Interviewer: Let's begin with the surface the binder covers. It is one face of a small protein, built from several strands and the loop joining two of them, with oily side chains lying beside acidic ones. The protein is a DUF4926 domain-containing protein from Pseudomonadota, and the stretch shown may be only one domain of it.
Target sequence: MLKEHSQVVLKKPVPNLGLEPGDVGVVVHIHAQGAAYEVEFLTLDGHTIGLETIDAVDLRPASGSAVVHERERLAA
The starting binder is a minibinder of 77 residues.
Starting design: SKEELIREQVEKYFALKKEGASSEEITEQRIKMSSLSFKYPAEGIDFFERYLKQNPDLSESDRNVVEKRLEKLKALQ

Folding the sequences together gives this model.
Amino acid sequence: MLKEHSQVVLKKPVPNLGLEPGDVGVVVHIHAQGAAYEVEFLTLDGHTIGLETIDAVDLRPASGSAVVHERERLAA
Amino acid sequence: SKEELIREQVEKYFALKKEGASSEEITEQRIKMSSLSFKYPAEGIDFFERYLKQNPDLSESDRNVVEKRLEKLKALQ
């Protein structure tokens, strides 16, 4: 079960926000005892892209050993 | 009260923005504000609706922060 306030990685796109697999968000709420999560996605400069309810199967925890890369978001 | 807890977190967020706190501090507080409003959604909706009415002079950026959360909370109800 993913933890509140932890970083998570998309496994599937979120087209309405222009988000792709590999994009990182933060868990702000746990739904249905971990069946889904409310995830806030942010730009590097801290602007909120959006908040989405995402099924647990479409998320994985961010690895502490991951290397930071940038991806410029295309408008949805 | 739940509303007092939400108000405290929202007021901290806007105080940090006004004082020019670091992007990291502002982001951390925005996440806390979000988490609390989703934990108590009825109170969050009520608070954010009143906040928008009481603060008509919010910048577009600040208004968007509140409106995105309000819209999402309502959609989950």
How does it sit on that face?

Designer: With two of its helices, the second and the fourth. From the second, the binder's Phe38 lies against the target's Val28, His29, Glu38 and Leu51, Ile31 rests on His5 and Val26, and Ser34 and Ser35 reach Glu40, His5 and Val28. Arg30 forms a salt bridge with the target's Glu40. From the fourth, Arg69 also pairs with Glu40, Lys72 pairs with Glu38, and Lys68 hydrogen-bonds to the backbone of Thr48 and Ile49.

Interviewer: And how is a change judged?

Designer: By computation alone: the structures are modelled, and so is every verdict on whether a mutation helps, hurts or makes no difference. Whether any of these designs binds in reality is unknown. Each candidate is compared with the running best, which at the outset is the starting design.

Interviewer: The first candidate has isoleucine in place of Thr27, on the second helix. What is threonine doing there?

Designer: Very little. It only grazes the target's Leu42 and Gly46. The mutation is predicted to be advantageous, so Ile27 is carried forward. The new side chain rests against Leu42, Leu44 and Gly46. A likely reason is that a larger, fully hydrophobic side chain suits the two leucines better than a small polar one.

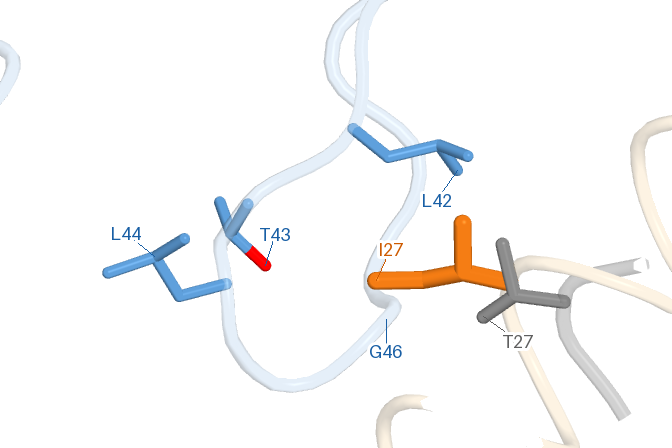
Isoleucine in place of Thr27, with the old side chain in gray, the new one in orange and the target's Leu42, Thr43, Leu44 and Gly46 in blue. Here and below, any dashes link polar atoms that lie close in one sampled model; the description keeps to bonds found in a majority of the models.

Interviewer: One turn further along the helix, the next candidate has glutamine in place of Arg30. Doesn't that give up a salt bridge?

Designer: It does. Arg30 pairs with the target's Glu40, lies along Leu42 and hydrogen-bonds to Thr48. Even so, the candidate ranks higher than the running best, and Gln30 is kept. Glutamine stays against Leu42, keeps the hydrogen bond to Thr48 and gains one to the backbone of Gly46. The binder's Arg69 still pairs with Glu40, so a second positive charge there may be dispensable.

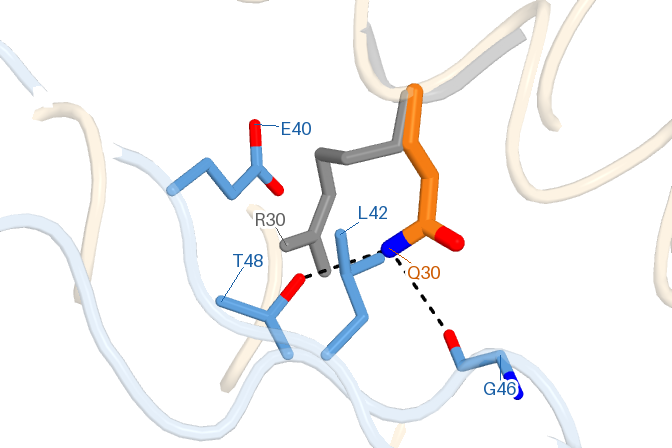
Glutamine in place of Arg30, beside the target's Glu40, Leu42, Gly46 and Thr48.

Interviewer: Now asparagine in place of Phe38. What does the phenylalanine hold?

Designer: A broad contact in the middle of the second helix's footprint, with the target's Val28, His29, Glu38 and Leu51. With asparagine, predicted binding is sharply reduced, and the running best stands. The model no longer settles on a trustworthy placement for the complex, so there are no new contacts to read. The probable cause is the loss of a large hydrophobic side chain next to Val28 and Leu51, where a short polar one offers little.

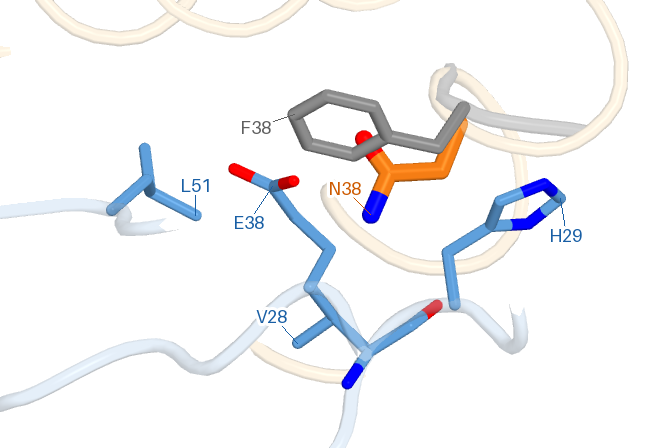
Asparagine in place of Phe38, laid onto the earlier design's pose, near the target's Val28, His29, Glu38 and Leu51.

Interviewer: Back to position 30, this time with leucine in place of Gln30. What is at stake?

Designer: Two hydrogen bonds, one to the target's Thr48 and one to the backbone of Gly46, plus the contact with Leu42. The mutation is predicted to be tolerated: the candidate ranks about level with the running best, which is retained. Leucine keeps Leu42 and lies against Glu40, but both hydrogen bonds are gone. The contacts don't show why that loss costs so little here.

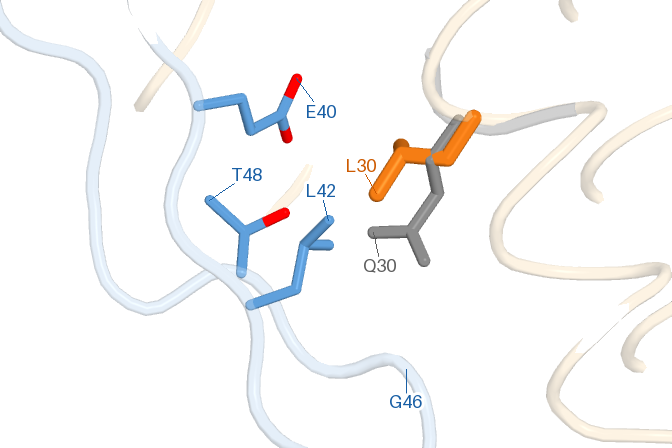
Leucine in place of Gln30, beside the target's Glu40, Leu42, Gly46 and Thr48.

Interviewer: On the fourth helix, consider asparagine in place of Lys72.

Designer: Lys72 forms a salt bridge with the target's Glu38, hydrogen-bonds to Thr53 and lies along Leu51 and Glu52. Replacing it is predicted to be severely damaging, and the candidate is dropped. No reliable arrangement of the complex emerges. Asparagine is shorter and uncharged, so it probably cannot stand in for lysine opposite two acidic residues.

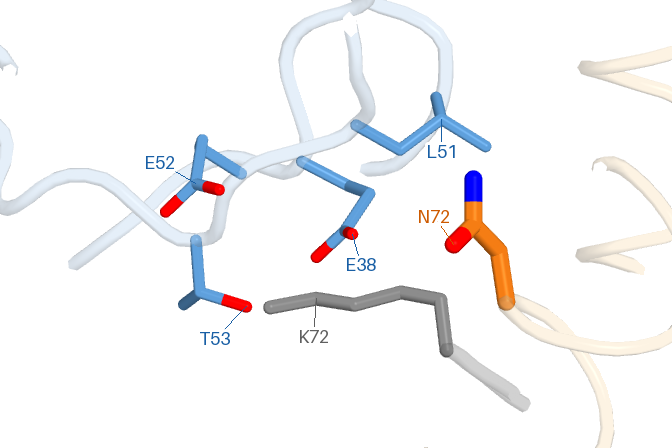
Asparagine in place of Lys72, near the target's Glu38, Leu51, Glu52 and Thr53.

Interviewer: Ser34 is small. What about tyrosine in place of Ser34?

Designer: The serine sits against the target's Val28 and hydrogen-bonds to Glu40. With tyrosine, predicted affinity decreases by a wide margin, and the running best is unchanged. Again the model gives no dependable pose. Sheer size is the likeliest problem, since a bulky aromatic ring has to fit where a very small side chain was in close contact.

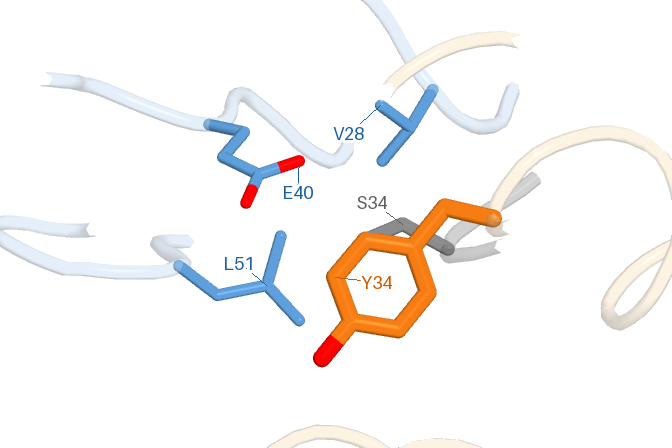
Tyrosine in place of Ser34, near the target's Val28, Glu40 and Leu51.

Interviewer: The next candidate carries two mutations on the fourth helix: threonine in place of Arg69 and tyrosine in place of Lys72. What do the originals do?

Designer: Arg69 pairs with the target's Glu40 and hydrogen-bonds to Thr48. Lys72 pairs with Glu38, hydrogen-bonds to Thr53 and touches Leu51 and Glu52. The double mutant ranks far lower and is set aside, with no credible pose for either new side chain. Two positive charges facing acidic residues vanish together, which plausibly explains the drop, but the pair cannot show how much each mutation contributes.

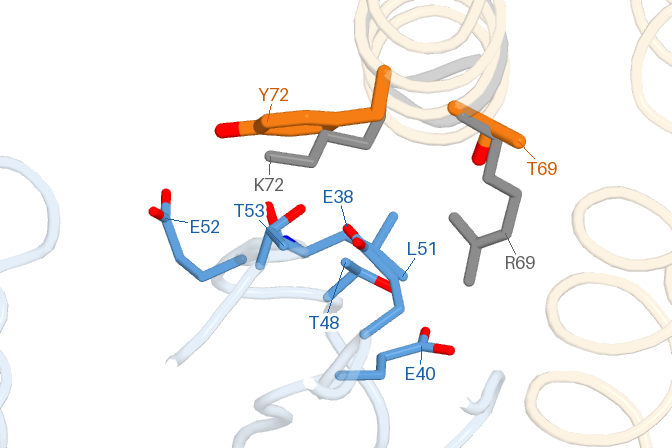
Threonine in place of Arg69 and tyrosine in place of Lys72, laid onto the earlier design's pose, near the target's Glu38, Glu40, Thr48, Leu51, Glu52 and Thr53.

Interviewer: Then a change that keeps the charge: arginine in place of Lys72.

Designer: The contacts at stake are the same: the salt bridge with the target's Glu38, the hydrogen bond to Thr53, and Leu51 and Glu52 alongside. Here predicted binding is improved, and Arg72 joins the running best. Arginine keeps everything except the contact with Glu52. Elsewhere, the binder's Asn64 gains a hydrogen bond to the backbone of Thr48. Retaining the positive charge fits the result, though the contacts don't clearly show why arginine outranks lysine.

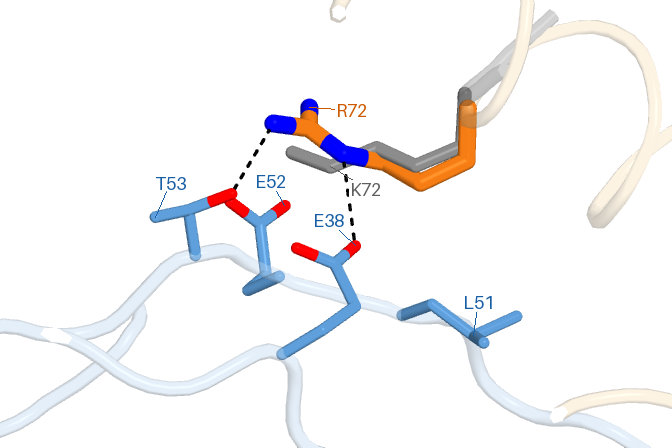
Arginine in place of Lys72, beside the target's Glu38, Leu51, Glu52 and Thr53.

Interviewer: One turn back on that helix, leucine in place of Lys68. What does the lysine touch by now?

Designer: Only the target's Thr48. The mutation is predicted to be damaging, though not drastically, and Lys68 stays. Leucine still meets Thr48 and adds Leu51, which looks like a gain on paper. The hydrogen bond from the binder's Asn64 to the backbone of Thr48 disappears, but the contacts as a whole don't account for the lower rank.

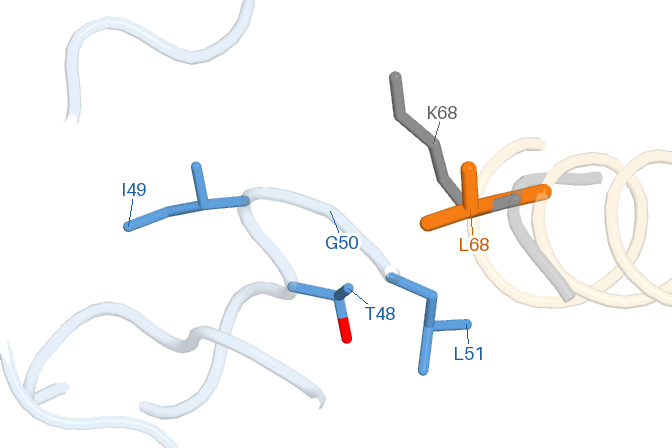
Leucine in place of Lys68, near the target's Thr48, Ile49, Gly50 and Leu51.

Interviewer: At the start of the fourth helix, glycine in place of Ser61.

Designer: Ser61 makes only slight contact with the target's His47. Predicted binding is essentially unchanged, so the running best remains as it is. Glycine has no side chain to offer and makes no lasting contact with the target. The serine's touch was so light that losing it probably matters little.

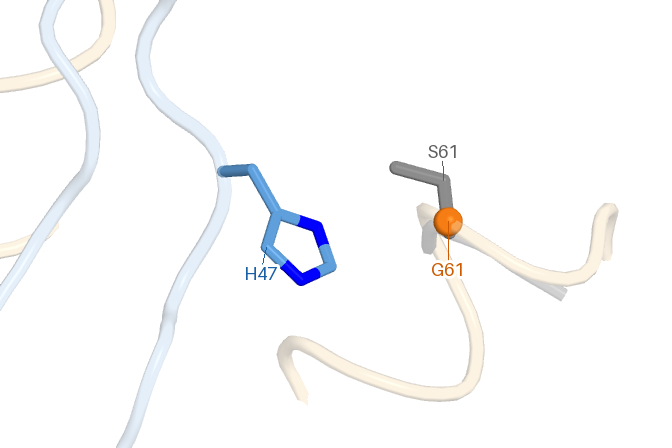
Glycine in place of Ser61, near the target's His47.

Interviewer: Position 72 again, with glutamine in place of Arg72. It is polar and fairly long, but neutral.

Designer: Arg72 pairs with the target's Glu38, hydrogen-bonds to Thr53 and lies along Leu51. With glutamine, the candidate ranks lower, and Arg72 is retained. Glutamine hydrogen-bonds to both Glu38 and Thr53 and still touches Leu51, so the partners are much the same. What is missing is the positive charge opposite Glu38, the likeliest reason for the decline.

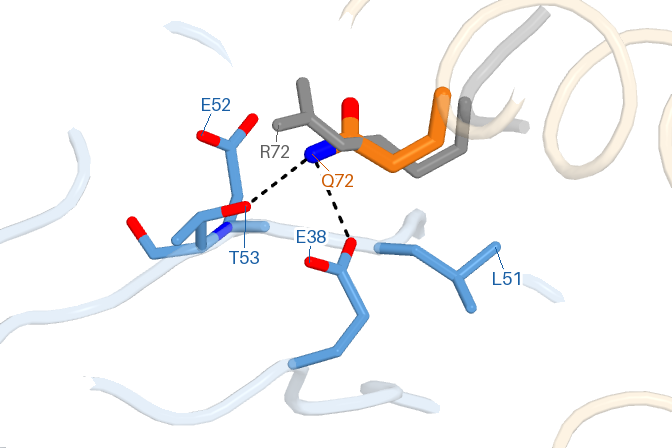
Glutamine in place of Arg72, beside the target's Glu38, Leu51, Glu52 and Thr53.

Interviewer: Leucine in place of Gln30 comes up a second time, now with Arg72 in the background. Does the earlier verdict hold?

Designer: The glutamine has the same partners as before: the target's Leu42, Thr48 and the backbone of Gly46. The verdict does not hold. This time predicted affinity decreases greatly, and Gln30 stays. Leucine again touches Glu40 and Leu42 without either hydrogen bond. Contacts from the binder's Asn64 and Lys68 to Thr48 are lost as well. Losing polar partners may contribute, but the same loss was tolerated earlier, so the size of the drop depends on the background in a way the contacts don't explain.

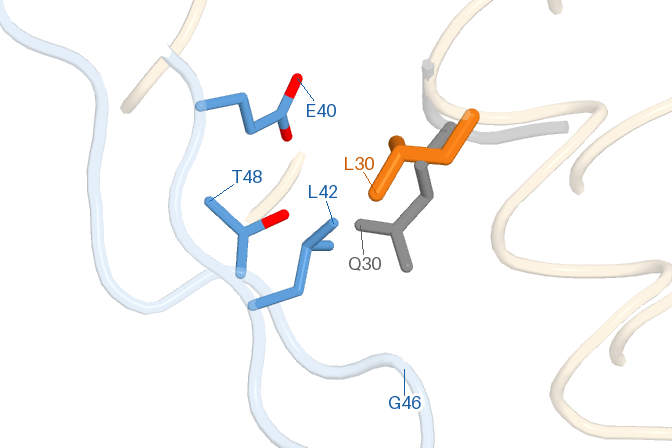
Leucine in place of Gln30 on the Arg72 background, with the target's Glu40, Leu42, Gly46 and Thr48.

Interviewer: The next candidate pairs leucine in place of Phe38 with leucine in place of Lys68.

Designer: Phe38 covers the target's Val28, His29, Glu38 and Leu51, while Lys68 touches Thr48. Together the two mutations are predicted to be advantageous, and both are carried forward. Leu38 keeps Val28, His29 and Glu38 but gives up Leu51, and Leu68 still touches Thr48. Leucine at 68 ranked lower by itself on this same background, so the gain depends on having Leu38 beside it. Leu38 alone is untested, and the contacts don't reveal why the pair works.

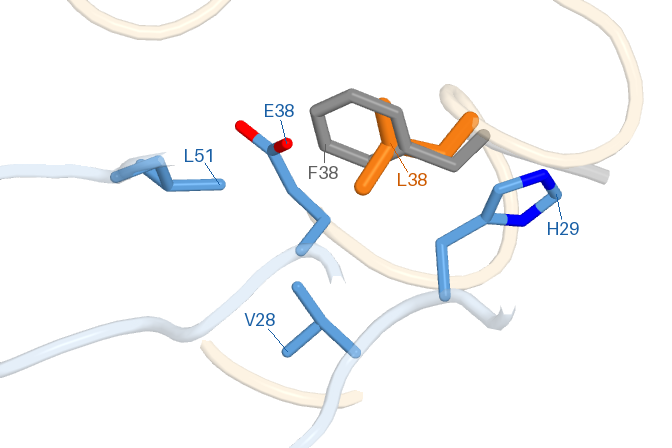
Leucine in place of Phe38, from the candidate that also has leucine in place of Lys68, near the target's Val28, His29, Glu38 and Leu51.

Interviewer: Would a still larger hydrophobic residue suit position 27? The mutation is tryptophan in place of Ile27.

Designer: Ile27 lies against the target's Leu42 and Gly46. The tryptophan candidate ranks lower than the running best, so Ile27 stays. Tryptophan keeps Leu42, picks up Val26 and loses Gly46. It is hydrophobic too, so its much greater bulk is the more plausible difficulty.

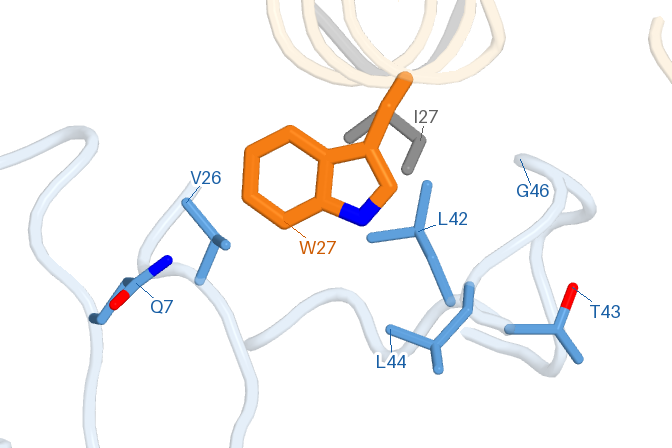
Tryptophan in place of Ile27, near the target's Gln7, Val26, Leu42, Thr43, Leu44 and Gly46.

Interviewer: At the near end of the second helix, alanine in place of Ser23.

Designer: Ser23 rests against the target's Asp45. The swap is predicted to be tolerated, with no real shift in rank, and the running best keeps its serine. Alanine makes the same contact with Asp45, which suggests that the serine's hydroxyl group adds little here.

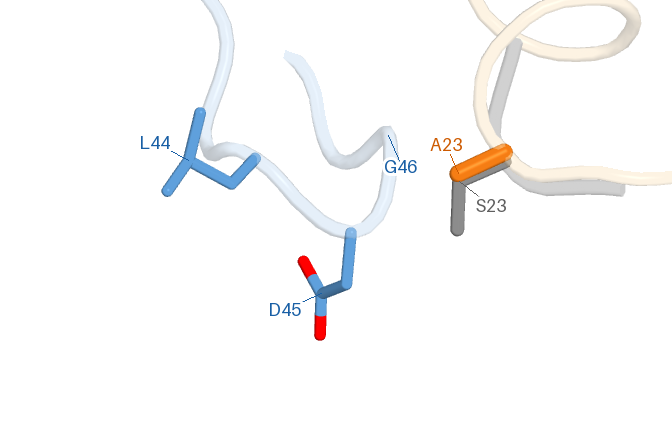
Alanine in place of Ser23, near the target's Leu44, Asp45 and Gly46.

Interviewer: Now two aromatic residues at once: tyrosine in place of Gln30 and tyrosine in place of Leu38.

Designer: Gln30 holds the target's Leu42, Thr48 and the backbone of Gly46, while Leu38 covers Val28, His29 and Glu38. Predicted binding is heavily reduced, and neither mutation is kept. The model finds no convincing pose. Two bulky rings may be too much for this closely fitted helix, but nothing here separates one mutation's effect from the other's.

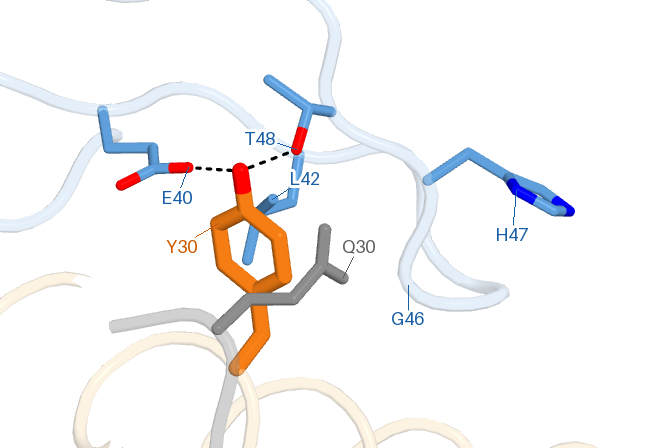
Tyrosine in place of Gln30, from the candidate that also has tyrosine in place of Leu38, near the target's Glu40, Leu42, Gly46, His47 and Thr48.

Interviewer: Near the far end of the fourth helix, glutamate in place of Ala75.

Designer: Ala75 has no steady contact with the target. The candidate ranks level with the running best, which is left alone. Glutamate finds no steady partner either, so a neutral result is unsurprising.

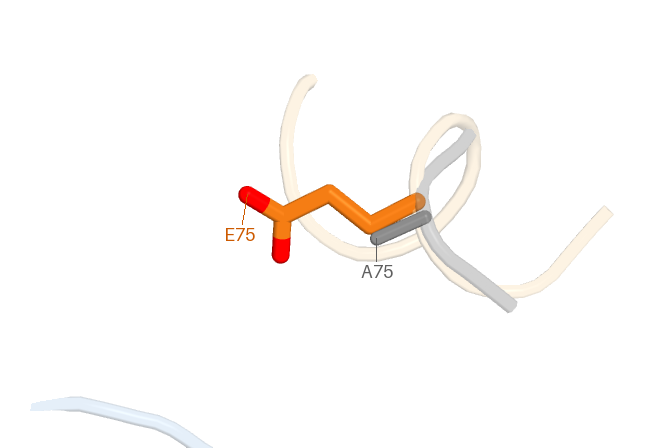
Glutamate in place of Ala75, with no target residue close enough to be drawn.

Interviewer: Asparagine in place of Lys32, on the second helix?

Designer: Lys32 makes no steady contact with the target, although its helix does. Predicted affinity stays about where it was, and Lys32 remains. Asparagine comes only lightly within reach of the target's His5. Nearby, the binder's Ser35 shifts from His5 towards Val28 and loses its hydrogen bond to the Val28 backbone. Those small changes appear to make no net difference.

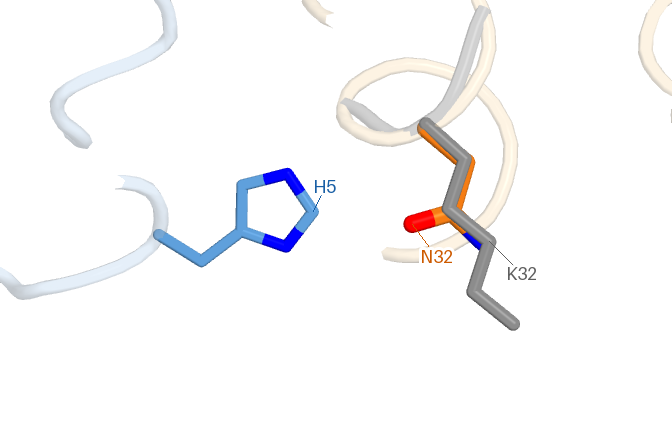
Asparagine in place of Lys32, near the target's His5.

Interviewer: And on the first helix, alanine in place of Glu19?

Designer: Glu19 doesn't contact the target. The mutation is predicted to be tolerated, with the rank practically unmoved and the running best unaltered. Alanine makes no contact either, in keeping with a position away from the interface.

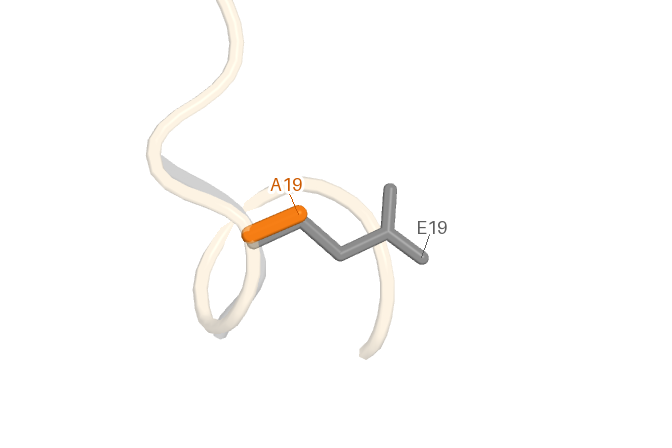
Alanine in place of Glu19, with no target residue close enough to be drawn.

Interviewer: Which design stands at the end?

Designer: The one carrying Ile27, Gln30, Leu38, Leu68 and Arg72. It ranks far higher than the starting design, and its modelled interface is a confident one, though still only a prediction.
Final design: SKEELIREQVEKYFALKKEGASSEEIIEQQIKMSSLSLKYPAEGIDFFERYLKQNPDLSESDRNVVELRLERLKALQ

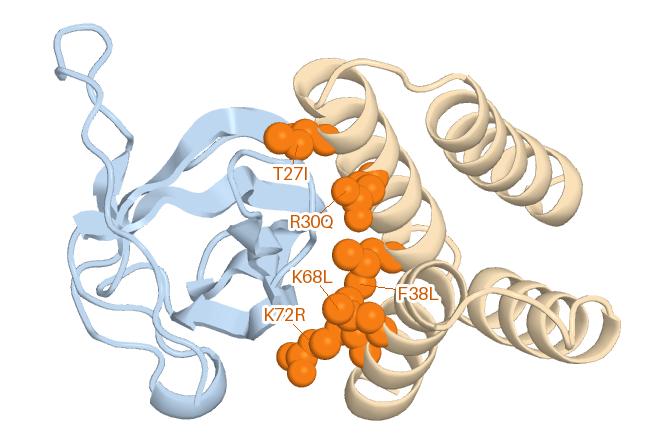
The whole final complex, with the target in pale blue, the binder in pale orange and the side chains that differ from the start shown as orange spheres.

Interviewer: So what does this target want from a binder?

Designer: The predictions favor two helices that match oily side chains to its oily patches and positive charges to its acidic residues. Position 72 gives the clearest lesson. Opposite the target's Glu38, arginine ranks above lysine, glutamine ranks lower, and asparagine is far worse. At 69, an arginine facing Glu40 looks worth keeping, although its loss was tested only alongside a change at 72.

Interviewer: And the second helix?

Designer: Position 27 favors a mid-sized hydrophobic residue against Leu42: isoleucine outranks both threonine and tryptophan. Position 38 also favors a hydrophobic side chain near Val28. Asparagine is strongly disfavored there, while leucine succeeds together with Leu68. At 34, the small serine beside Val28 and Glu40 is favored over bulky tyrosine. Glutamine is the best choice seen at 30, where it reaches Thr48 and the Gly46 backbone. Leucine there ranges from tolerated to strongly damaging, depending on the background.

Interviewer: Where is caution needed?

Designer: At 68, leucine is favored only in company with Leu38. Ile31 and Ser35 make several contacts in the final model, with His5 and Val28 among their partners, but neither was varied, so their importance is inferred from contacts alone. Positions 19, 23, 32, 61 and 75 accept the single changes tried, which makes them poor places to look for large gains. What the predictions advise against is removing the positive charge at 72, putting a small polar residue at 38, or forcing a large ring into 34.